Redesigning a Small Helical Binder for a Mesorhizobium DUF1353 Protein

The target is a DUF1353 domain-containing protein from the bacterium Mesorhizobium; the sequence here may be one domain of it. The binder is a 67-residue miniprotein. Every structure and every binding outcome below was computed, and none was measured in a laboratory.

Target sequence: MTAGELSRDARQVFMRAALAVKPKPSPAGKPKFLGPPAAVVPFSDWNYYYTRDPLEWHSDTDTNHKVSVPIGFVTDLASIPSAFWTLLPKTASYTYAAIIHDYLYWTQPCSREDADNMLKAVMEELKVAELKIVTIYQGVRFGGEASWTNNAAAKAKGEKRVLKLFPTDMKISWEQWKIEPDVFA

Starting binder sequence: MSSIEGIKEFIKIIEQAYKDGRIEDVEEVMEVIIALVEEGELDLEDVRKAVKETGNKTIIRLFEEKV

Predicted structure:
């Protein structure tokens, strides 16, 4: 098995480990987030996930850098290329960093560079080792344009990513759920 | 950032980790690069060229062992 084959599943391996533990208010890793740890729920494909709690973050050093991720945000976490997920500790707090970054890549309220800088700031607050931060940061600088451009195109075609109705059947994929009537906010 | 620019940045990270004696970190970044090659995001020959241009026998050997 090549190194590339191992890393192509790294995001799913990460998410299966991180979501195996019930969300807790524990501050292990002590990210500066408002409210309790957000619940994140997989679709059956384990490629898309949705939030069941709001997730809020703000920068300590730039008062203009704030992110509020709503309940029901659907994400594939693709704004961080899969290969880099092997560098992240498998905890819920690093899931939140990825969700914040993907939300910025979807909503695009700022430049892609600003979104990437916010990811860097979150990882610094989470005490990720410096080499890993620099490697992941360069990864999103290099590899994030496709995700950013694809999201803009999907949004222009009317794709929605915030749910008001949630699946009760664990066998439902994102592709199946997104075509149900009136599921979006 | 272009793929060539991305390769150069990863090589800088590898060279700094090597200079600091952090060989496990060198290998960890190499594994990420190789995964990107296998996903079609980076060209293997472009990476090989950049690795060879380091002139560092250990970096070159470690990379070629992984490909």
């Amino acid at each position: 098995m090549t190194a590339g084959e191992l890393s192509r599943d790294a995001r799913q391996v990460f998410m299966r480990a991180a979501l195996a533990v019930k969300p807790k208010p524990s501050p292990a890793g002590k990210p500066k987030f408002l409210g309790p740890p957000a619940a994140v729920v997989p679709f059956s494909d384990w490629n898309y996930y949705y939030t069941r709690d709001p997730l809020e973050w703000h920068s300590d050093t730039d008062t203009n850098h704030k992110v509020s991720v709503p309940i029901g945000f659907v994400t594939d976490l693709a704004s961080i290329p899969s290969a880099f997920w092997t560098l992240l500790p498998k905890t819920a707090s690093y899931t939140y960093a990825a969700i914040i970054h993907d939300y910025l890549y979807w909503t695009q309220p700022c430049s892609r560079e600003d979104a990437d800088n916010m990811l860097k700031a979150v990882m610094e607050e989470l005490k990720v080792a410096e080499l890993k931060i620099v490697t992941i940061y360069q990864g999103v600088r290099f590899g994030g344009e496709a995700s950013w451009t694809n999201n803009a195109a999907a949004k222009a075609k009317g794709e929605k990513r915030v749910l008001k109705l949630f699946p009760t059947d664990m066998k439902i994929s994102w592709e199946q759920w997104k075509i149900e009537p009136d599921v979006f906010a | 950032m272009s793929s060539i620019e991305g390769i150069k940045e990863f090589i800088k990270i590898i060279e700094q980790a090597y200079k600091d004696g952090r060989i496990e970190d060198v290998e960890e970044v190499m594994e990420v690069i190789i995964a990107l090659v296998e996903e079609g995001e980076l060209d293997l020959e472009d990476v090989r060229k950049a690795v060879k241009e380091t002139g560092n026998k250990t970096i070159i050997r470690l990379f070629e062992e992984k490909v």

The binder sits against two stretches of the target. One is a helical segment containing Ala83, Phe84, Thr86 and Leu87. The other is a longer helix running from Glu130 to Phe142, which offers greasy residues (Leu131, Val134, Phe142), polar ones (Thr135, Gln138) and charged ones (Glu130, Lys132, Arg141).

In the starting model, the binder's first helix used Phe10 and Ile13 against the long target helix, with Phe10 also reaching Phe84. Its second helix placed Val32 and Leu36 against the Ala83 to Leu87 segment, and Glu28 paired with the target's Lys132. Met1, Ser3, Glu41 and Leu42 gathered around Phe142. Each round below changed the working design, meaning the best one so far.

Round 1. The edits were Gly6Leu, in the first helix, and Glu38Arg, in the second. Against the target, the double variant was predicted to perform better than the starting design, and it became the working design. Gly6 had only grazed the target's Phe142, whereas Leu6 lay against both Gln138 and Phe142. Arg38 made no steady contact, and Glu38 had made only a faint one with the target's Gly4. The added greasy surface at position 6 probably helped, though the edits were not tested apart.

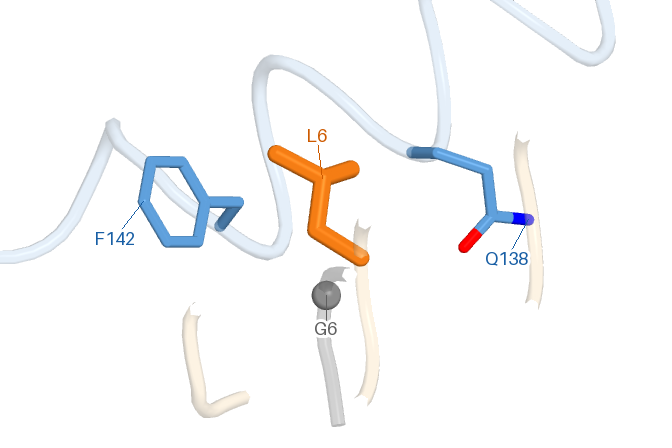
Close-up of Gly6Leu, with the old side chain in gray, the new one in orange and the target's Gln138 and Phe142 in blue. In every panel, a dashed line is a polar contact in that particular model; the discussion ignores those that don't recur across predictions.

Round 2. Leu6Ile swapped one greasy side chain for another of the same size in the first helix. Scoring Leu6Ile suggests essentially unchanged binding, so the working design kept Leu6. Ile6 met the same two target residues, Gln138 and Phe142. The likely reason for the tie is that both side chains offer similar nonpolar surface.

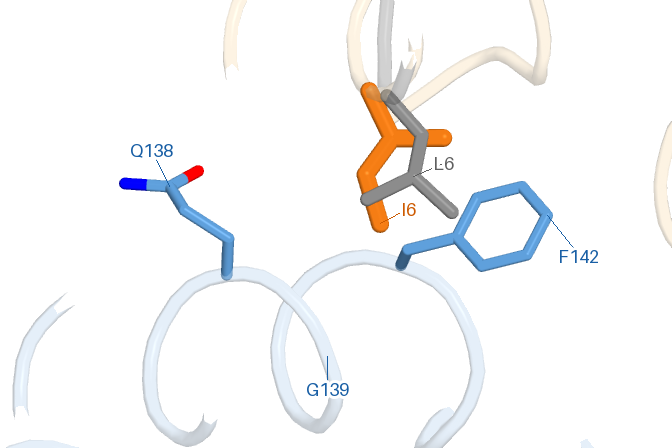
Close-up of Leu6Ile beside the target's Gln138, Gly139 and Phe142.

Round 3. Ser3Val replaced a small polar residue with a nonpolar one at the start of the first helix. With Ser3Val, the binder is expected to bind less tightly, and the edit was dropped. Both Ser3 and Val3 rested on the target's Phe142, so the contacts do not explain the loss.

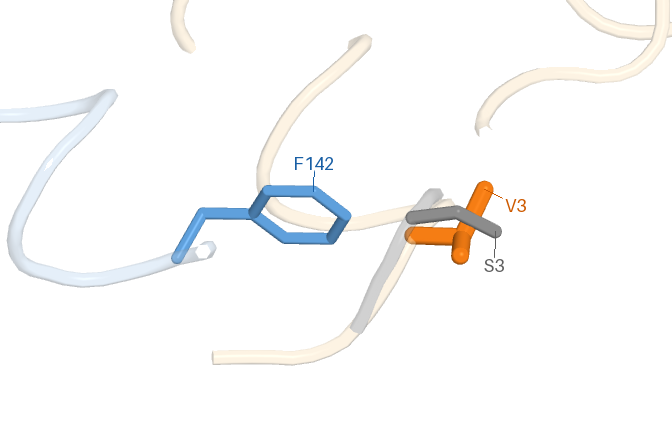
Close-up of Ser3Val beside the target's Phe142.

Round 4. Two edits came together: Ile13Leu in the middle of the first helix, and Arg22Trp in the loop between the helices. Against the target, this variant was predicted to perform far worse than the working design, which stayed as it was. Leu13 kept all of Ile13's partners: Leu131, Val134 and Thr135. Arg22's light touch on Leu131 disappeared with Trp22, and the binder's Ala35 lost its contact with the target's Ala83. These are small changes for so large a drop, and the round cannot say which edit was responsible.

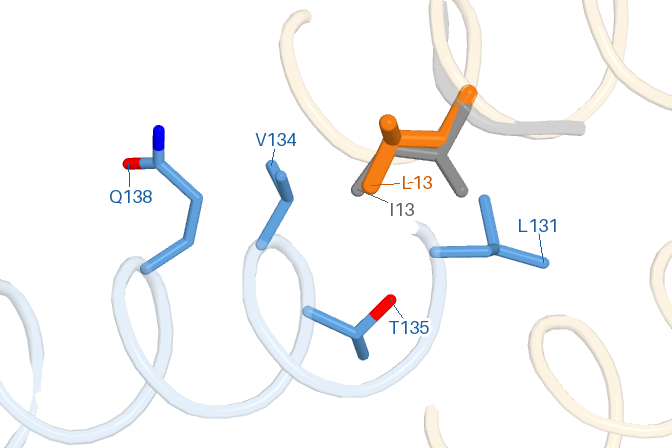
Close-up of Ile13Leu beside the target's Leu131, Val134, Thr135 and Gln138.

Round 5. Asp25Val and Val32Phe both fell in the second helix. Scoring the pair suggests much poorer binding to the target, and neither was carried forward. Asp25 had rested on the target's Leu131, and Val32 on Phe84 and Leu87. The model of the variant was too uncertain for its new contacts to be read. Phe is much bulkier than Val and may not have fitted, but the loss of Asp25 could equally have mattered.

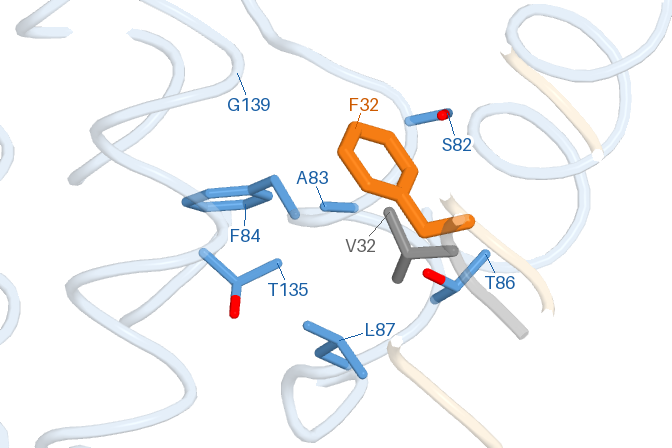
Close-up of Val32Phe, with the target's Ser82, Ala83, Phe84, Thr86, Leu87, Thr135 and Gly139 drawn.

Round 6. Three edits were made: Ser3Pro at the start of the first helix, Glu39Gln at the end of the second, and Glu41Lys in the loop after it. With all three, the binder is expected to bind far less tightly, so the working design did not change. Pro3 stayed on the target's Phe142, and Lys41 met that residue more fully than Glu41 had. Gln39 shifted from light touches on Ser82 and Ala83 to the target's Ala3, while the binder's Ala35 came away from Ala83. The contacts give no clear culprit.

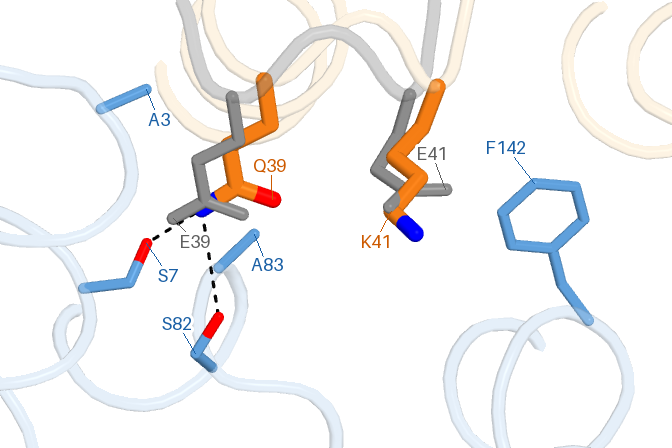
Close-up of Glu39Gln and Glu41Lys, with the target's Ala3, Ser7, Ser82, Ala83 and Phe142 drawn.

Round 7. Val29Ile and Ala35Ser were two modest changes in the second helix. Against the target, the variant was predicted to perform on par with the working design, which was left alone. Val29 had lightly touched Leu131 and Thr135, and Ile29 touched only Thr135. Ser35 met the target's Ala83 more weakly than Ala35 had. Both contacts were slim to begin with, which may be why little changed.

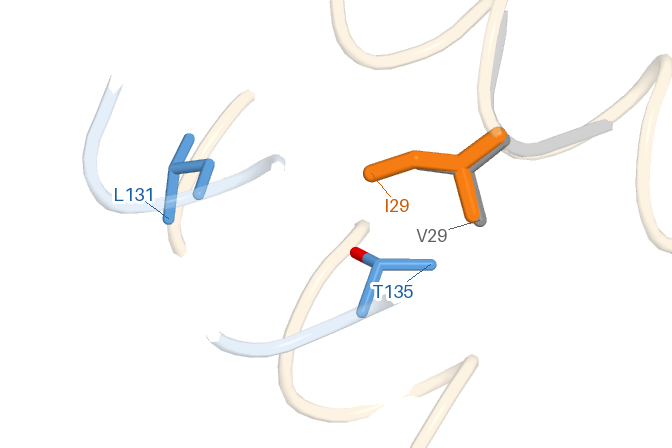
Close-up of Val29Ile beside the target's Leu131 and Thr135.

Round 8. Ser2Asp, near the binder's first residue, was paired with Glu28His in the second helix. Scoring the pair suggests much poorer binding, and both edits were dropped. Glu28 had sat lightly against the target's Leu87 and Lys132, and Ser2 had brushed Phe142. No trustworthy placement emerged for the variant. One plausible factor is that His28 gives up the negative charge facing Lys132, but Ser2Asp may have contributed.

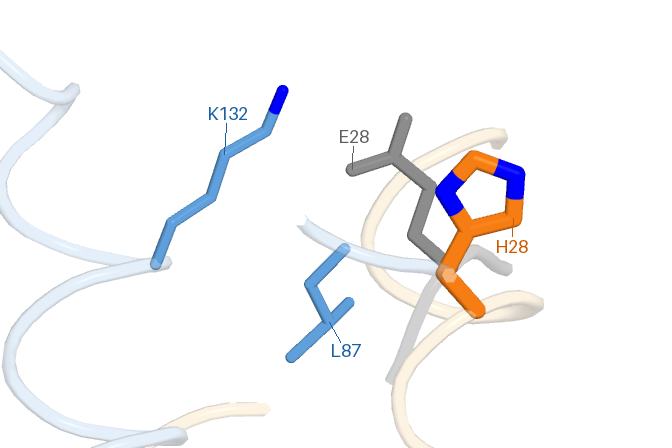
Close-up of Glu28His, with the target's Leu87 and Lys132 drawn.

Round 9. Ser3Pro returned, this time with Glu9Arg and Gln16Arg, all in the first helix. With this trio, the binder is expected to bind more tightly, and it became the working design. Pro3 kept Ser3's contact with the target's Phe142. Arg9 still lay against Gln138 and added a hydrogen bond to it. Arg16 lightly touched Glu130, Leu131 and Val134, where Gln16 had made no steady contact. The new polar and charged contacts probably helped, but the three edits cannot be ranked.

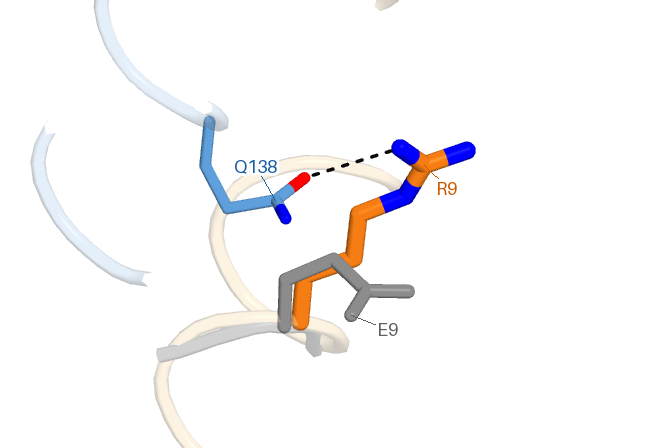
Close-up of Glu9Arg beside the target's Gln138.

Round 10. Leu6Lys in the first helix came with Glu41Asp in the loop after the second. Against the target, the variant was predicted to perform far worse than the working design, and it was not kept. Lys6 held on to Phe142 but lost Gln138, and Asp41 no longer reached the target. Nearby, Arg9 moved from Gln138 to Phe142, and Pro3 left Phe142. A charged side chain probably suits this greasy spot poorly, although the shorter Asp41 may also have cost something.

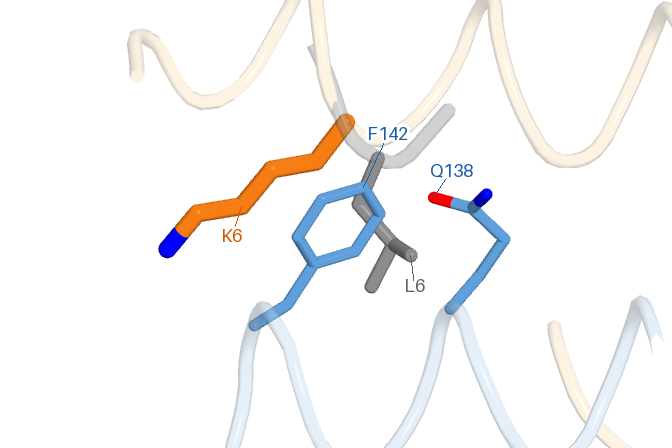
Close-up of Leu6Lys beside the target's Gln138 and Phe142.

Round 11. The edits were Pro3Leu and Leu6Ile in the first helix, and Glu39Leu near the end of the second. Scoring them together suggests much poorer binding, so the working design stood. Leu3 and Ile6 both still met Phe142, but Ile6 lost Gln138 and the binder's Met1 lost Phe142. Leu39 merely brushed Ser82, as Glu39 had brushed Ala83. Leu6Ile alone had made little difference earlier, so the trouble may lie with the other edits or the combination.

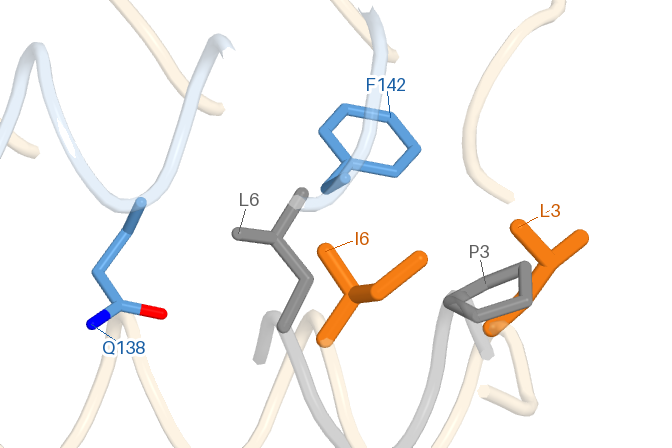
Close-up of Pro3Leu and Leu6Ile beside the target's Gln138 and Phe142.

Round 12. Ser2Asn, Ile13Val and Glu39Ser touched the binder's start, the first helix and the end of the second helix. With these edits, the binder is expected to bind far less tightly, and none was adopted. Ile13 had rested on the target's Leu131 and Val134, while Val13 kept only Leu131. Ser39 lost a faint touch on Ala83, and Asn2 grazed Phe142 just as Ser2 had. Val is smaller than Ile, which may explain the lost contact, but not necessarily the whole drop.

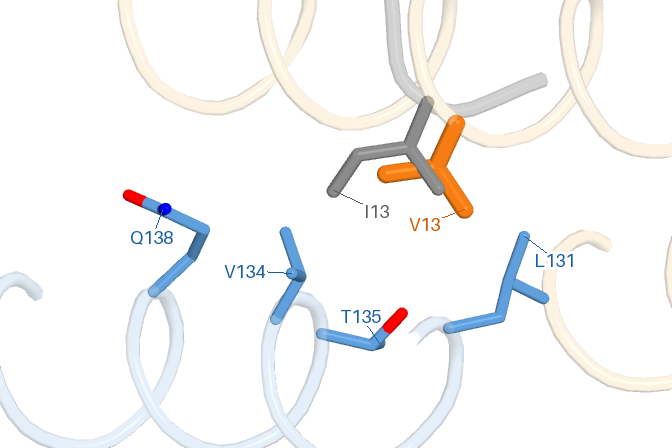
Close-up of Ile13Val beside the target's Leu131, Val134, Thr135 and Gln138.

Round 13. Pro3Phe in the first helix was combined with Val32Gly in the second. Against the target, this variant was predicted to perform far worse than the working design, which was retained. Pro3 had rested on Phe142, and Val32 on Phe84 and Leu87. The variant's model was too unsure to show what replaced them. Gly32 has no side chain to cover the greasy surface there, a likely part of the problem, but Phe3 was not tested separately.

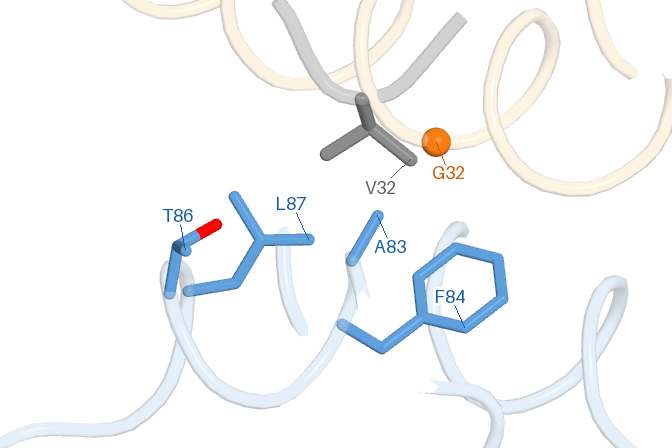
Close-up of Val32Gly, with the target's Ala83, Phe84, Thr86 and Leu87 drawn.

Round 14. Glu41Arg reversed the charge of one residue in the loop after the second helix. Scoring Glu41Arg suggests roughly unchanged binding, and the working design kept Glu41. Both side chains lay against the target's Phe142. That contact seems not to depend much on which charge the side chain carries.

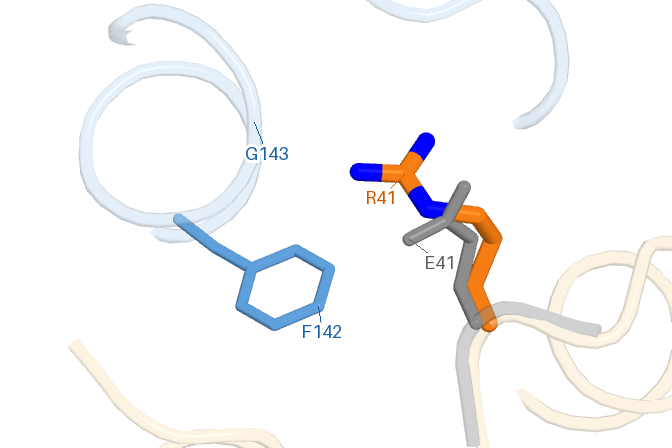
Close-up of Glu41Arg beside the target's Phe142 and Gly143.

Round 15. Val32His put a polar ring in the second helix. With Val32His, the binder is expected to bind far less tightly, and the edit was rejected. His32 still met Phe84 and Leu87, and its side chain even gained a hydrogen bond to the backbone of Ala83. The likely reason is that a polar side chain fits poorly in this greasy pocket, and one hydrogen bond did not make up for it.

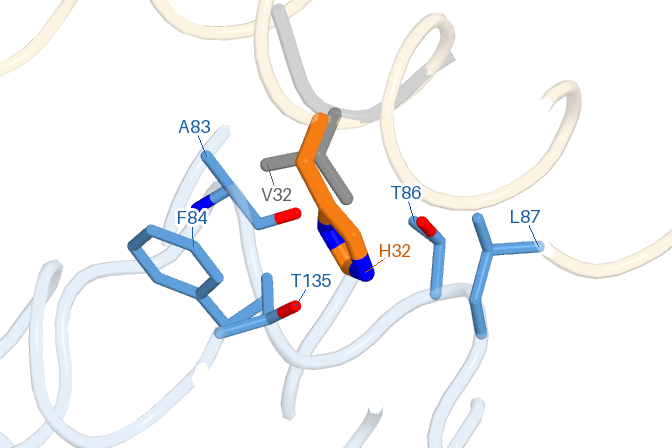
Close-up of Val32His beside the target's Ala83, Phe84, Thr86, Leu87 and Thr135.

Round 16. Ala17Gly removed a single methyl group from the first helix. Against the target, the Ala17Gly variant was predicted to perform better than the working design, and it was carried forward. Residue 17 itself only grazed Leu131 before and after. Elsewhere, the binder's Arg22 formed a salt bridge with Glu130, and Val29 settled on Leu131 and Thr135, while Glu41 lost Phe142. The smaller residue may have let the binder sit slightly differently, though this is an inference.

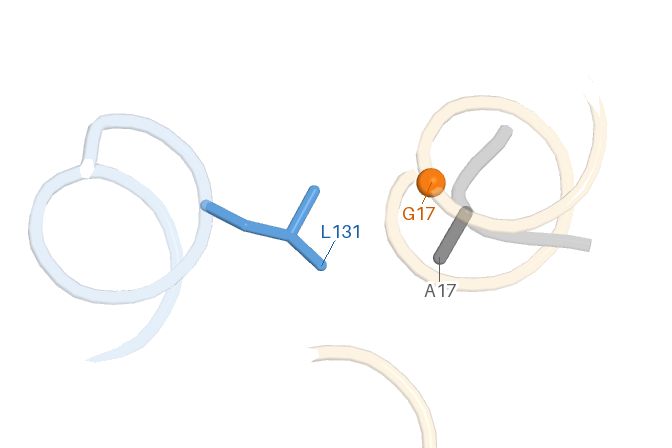
Close-up of Ala17Gly beside the target's Leu131.

The round 16 design was the overall best, predicted to bind far better than the start. It carries Ser3Pro, Gly6Leu, Glu9Arg, Gln16Arg, Ala17Gly and Glu38Arg.

Final binder sequence: MSPIELIKRFIKIIERGYKDGRIEDVEEVMEVIIALVREGELDLEDVRKAVKETGNKTIIRLFEEKV

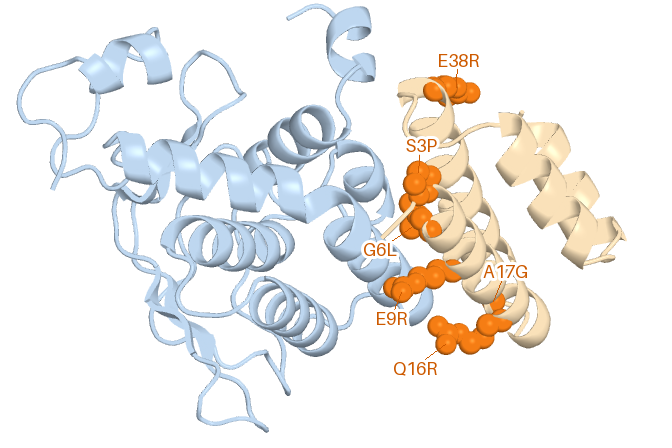
The whole final complex, with the target in pale blue, the binder in pale orange and the side chains that differ from the start as orange spheres.

What does this target want from a binder? The predictions favor a greasy core flanked by matched charges. Position 32 should stay Val: His alone was predicted to be far worse, and Phe and Gly each failed in company. Position 6 wants a nonpolar side chain such as Leu or Ile against Gln138 and Phe142, while Lys appeared only in a much weaker pair. Ile is the safest choice at 13, since Leu and Val both came in losing combinations. Phe10 and Leu36 also carry greasy contacts, but were never varied.

Around that core, Arg at 9 can bond with Gln138, and Arg at 16 and 22 can pair with Glu130. Glu28 suits Lys132. These charge lessons are tentative, because no edit at those four positions was tested alone. Gly at 17 was favored on its own.

At position 3, Pro belongs to the best design, Val alone looked worse than Ser, and contact with Phe142 did not predict the result. Position 41 tolerated Arg. Changes at 39 appeared only in losing groups, so leaving Glu there is the cautious choice. Above all, the predictions advise against putting polar groups into the pocket around Val32, or assuming that a kept contact means kept binding.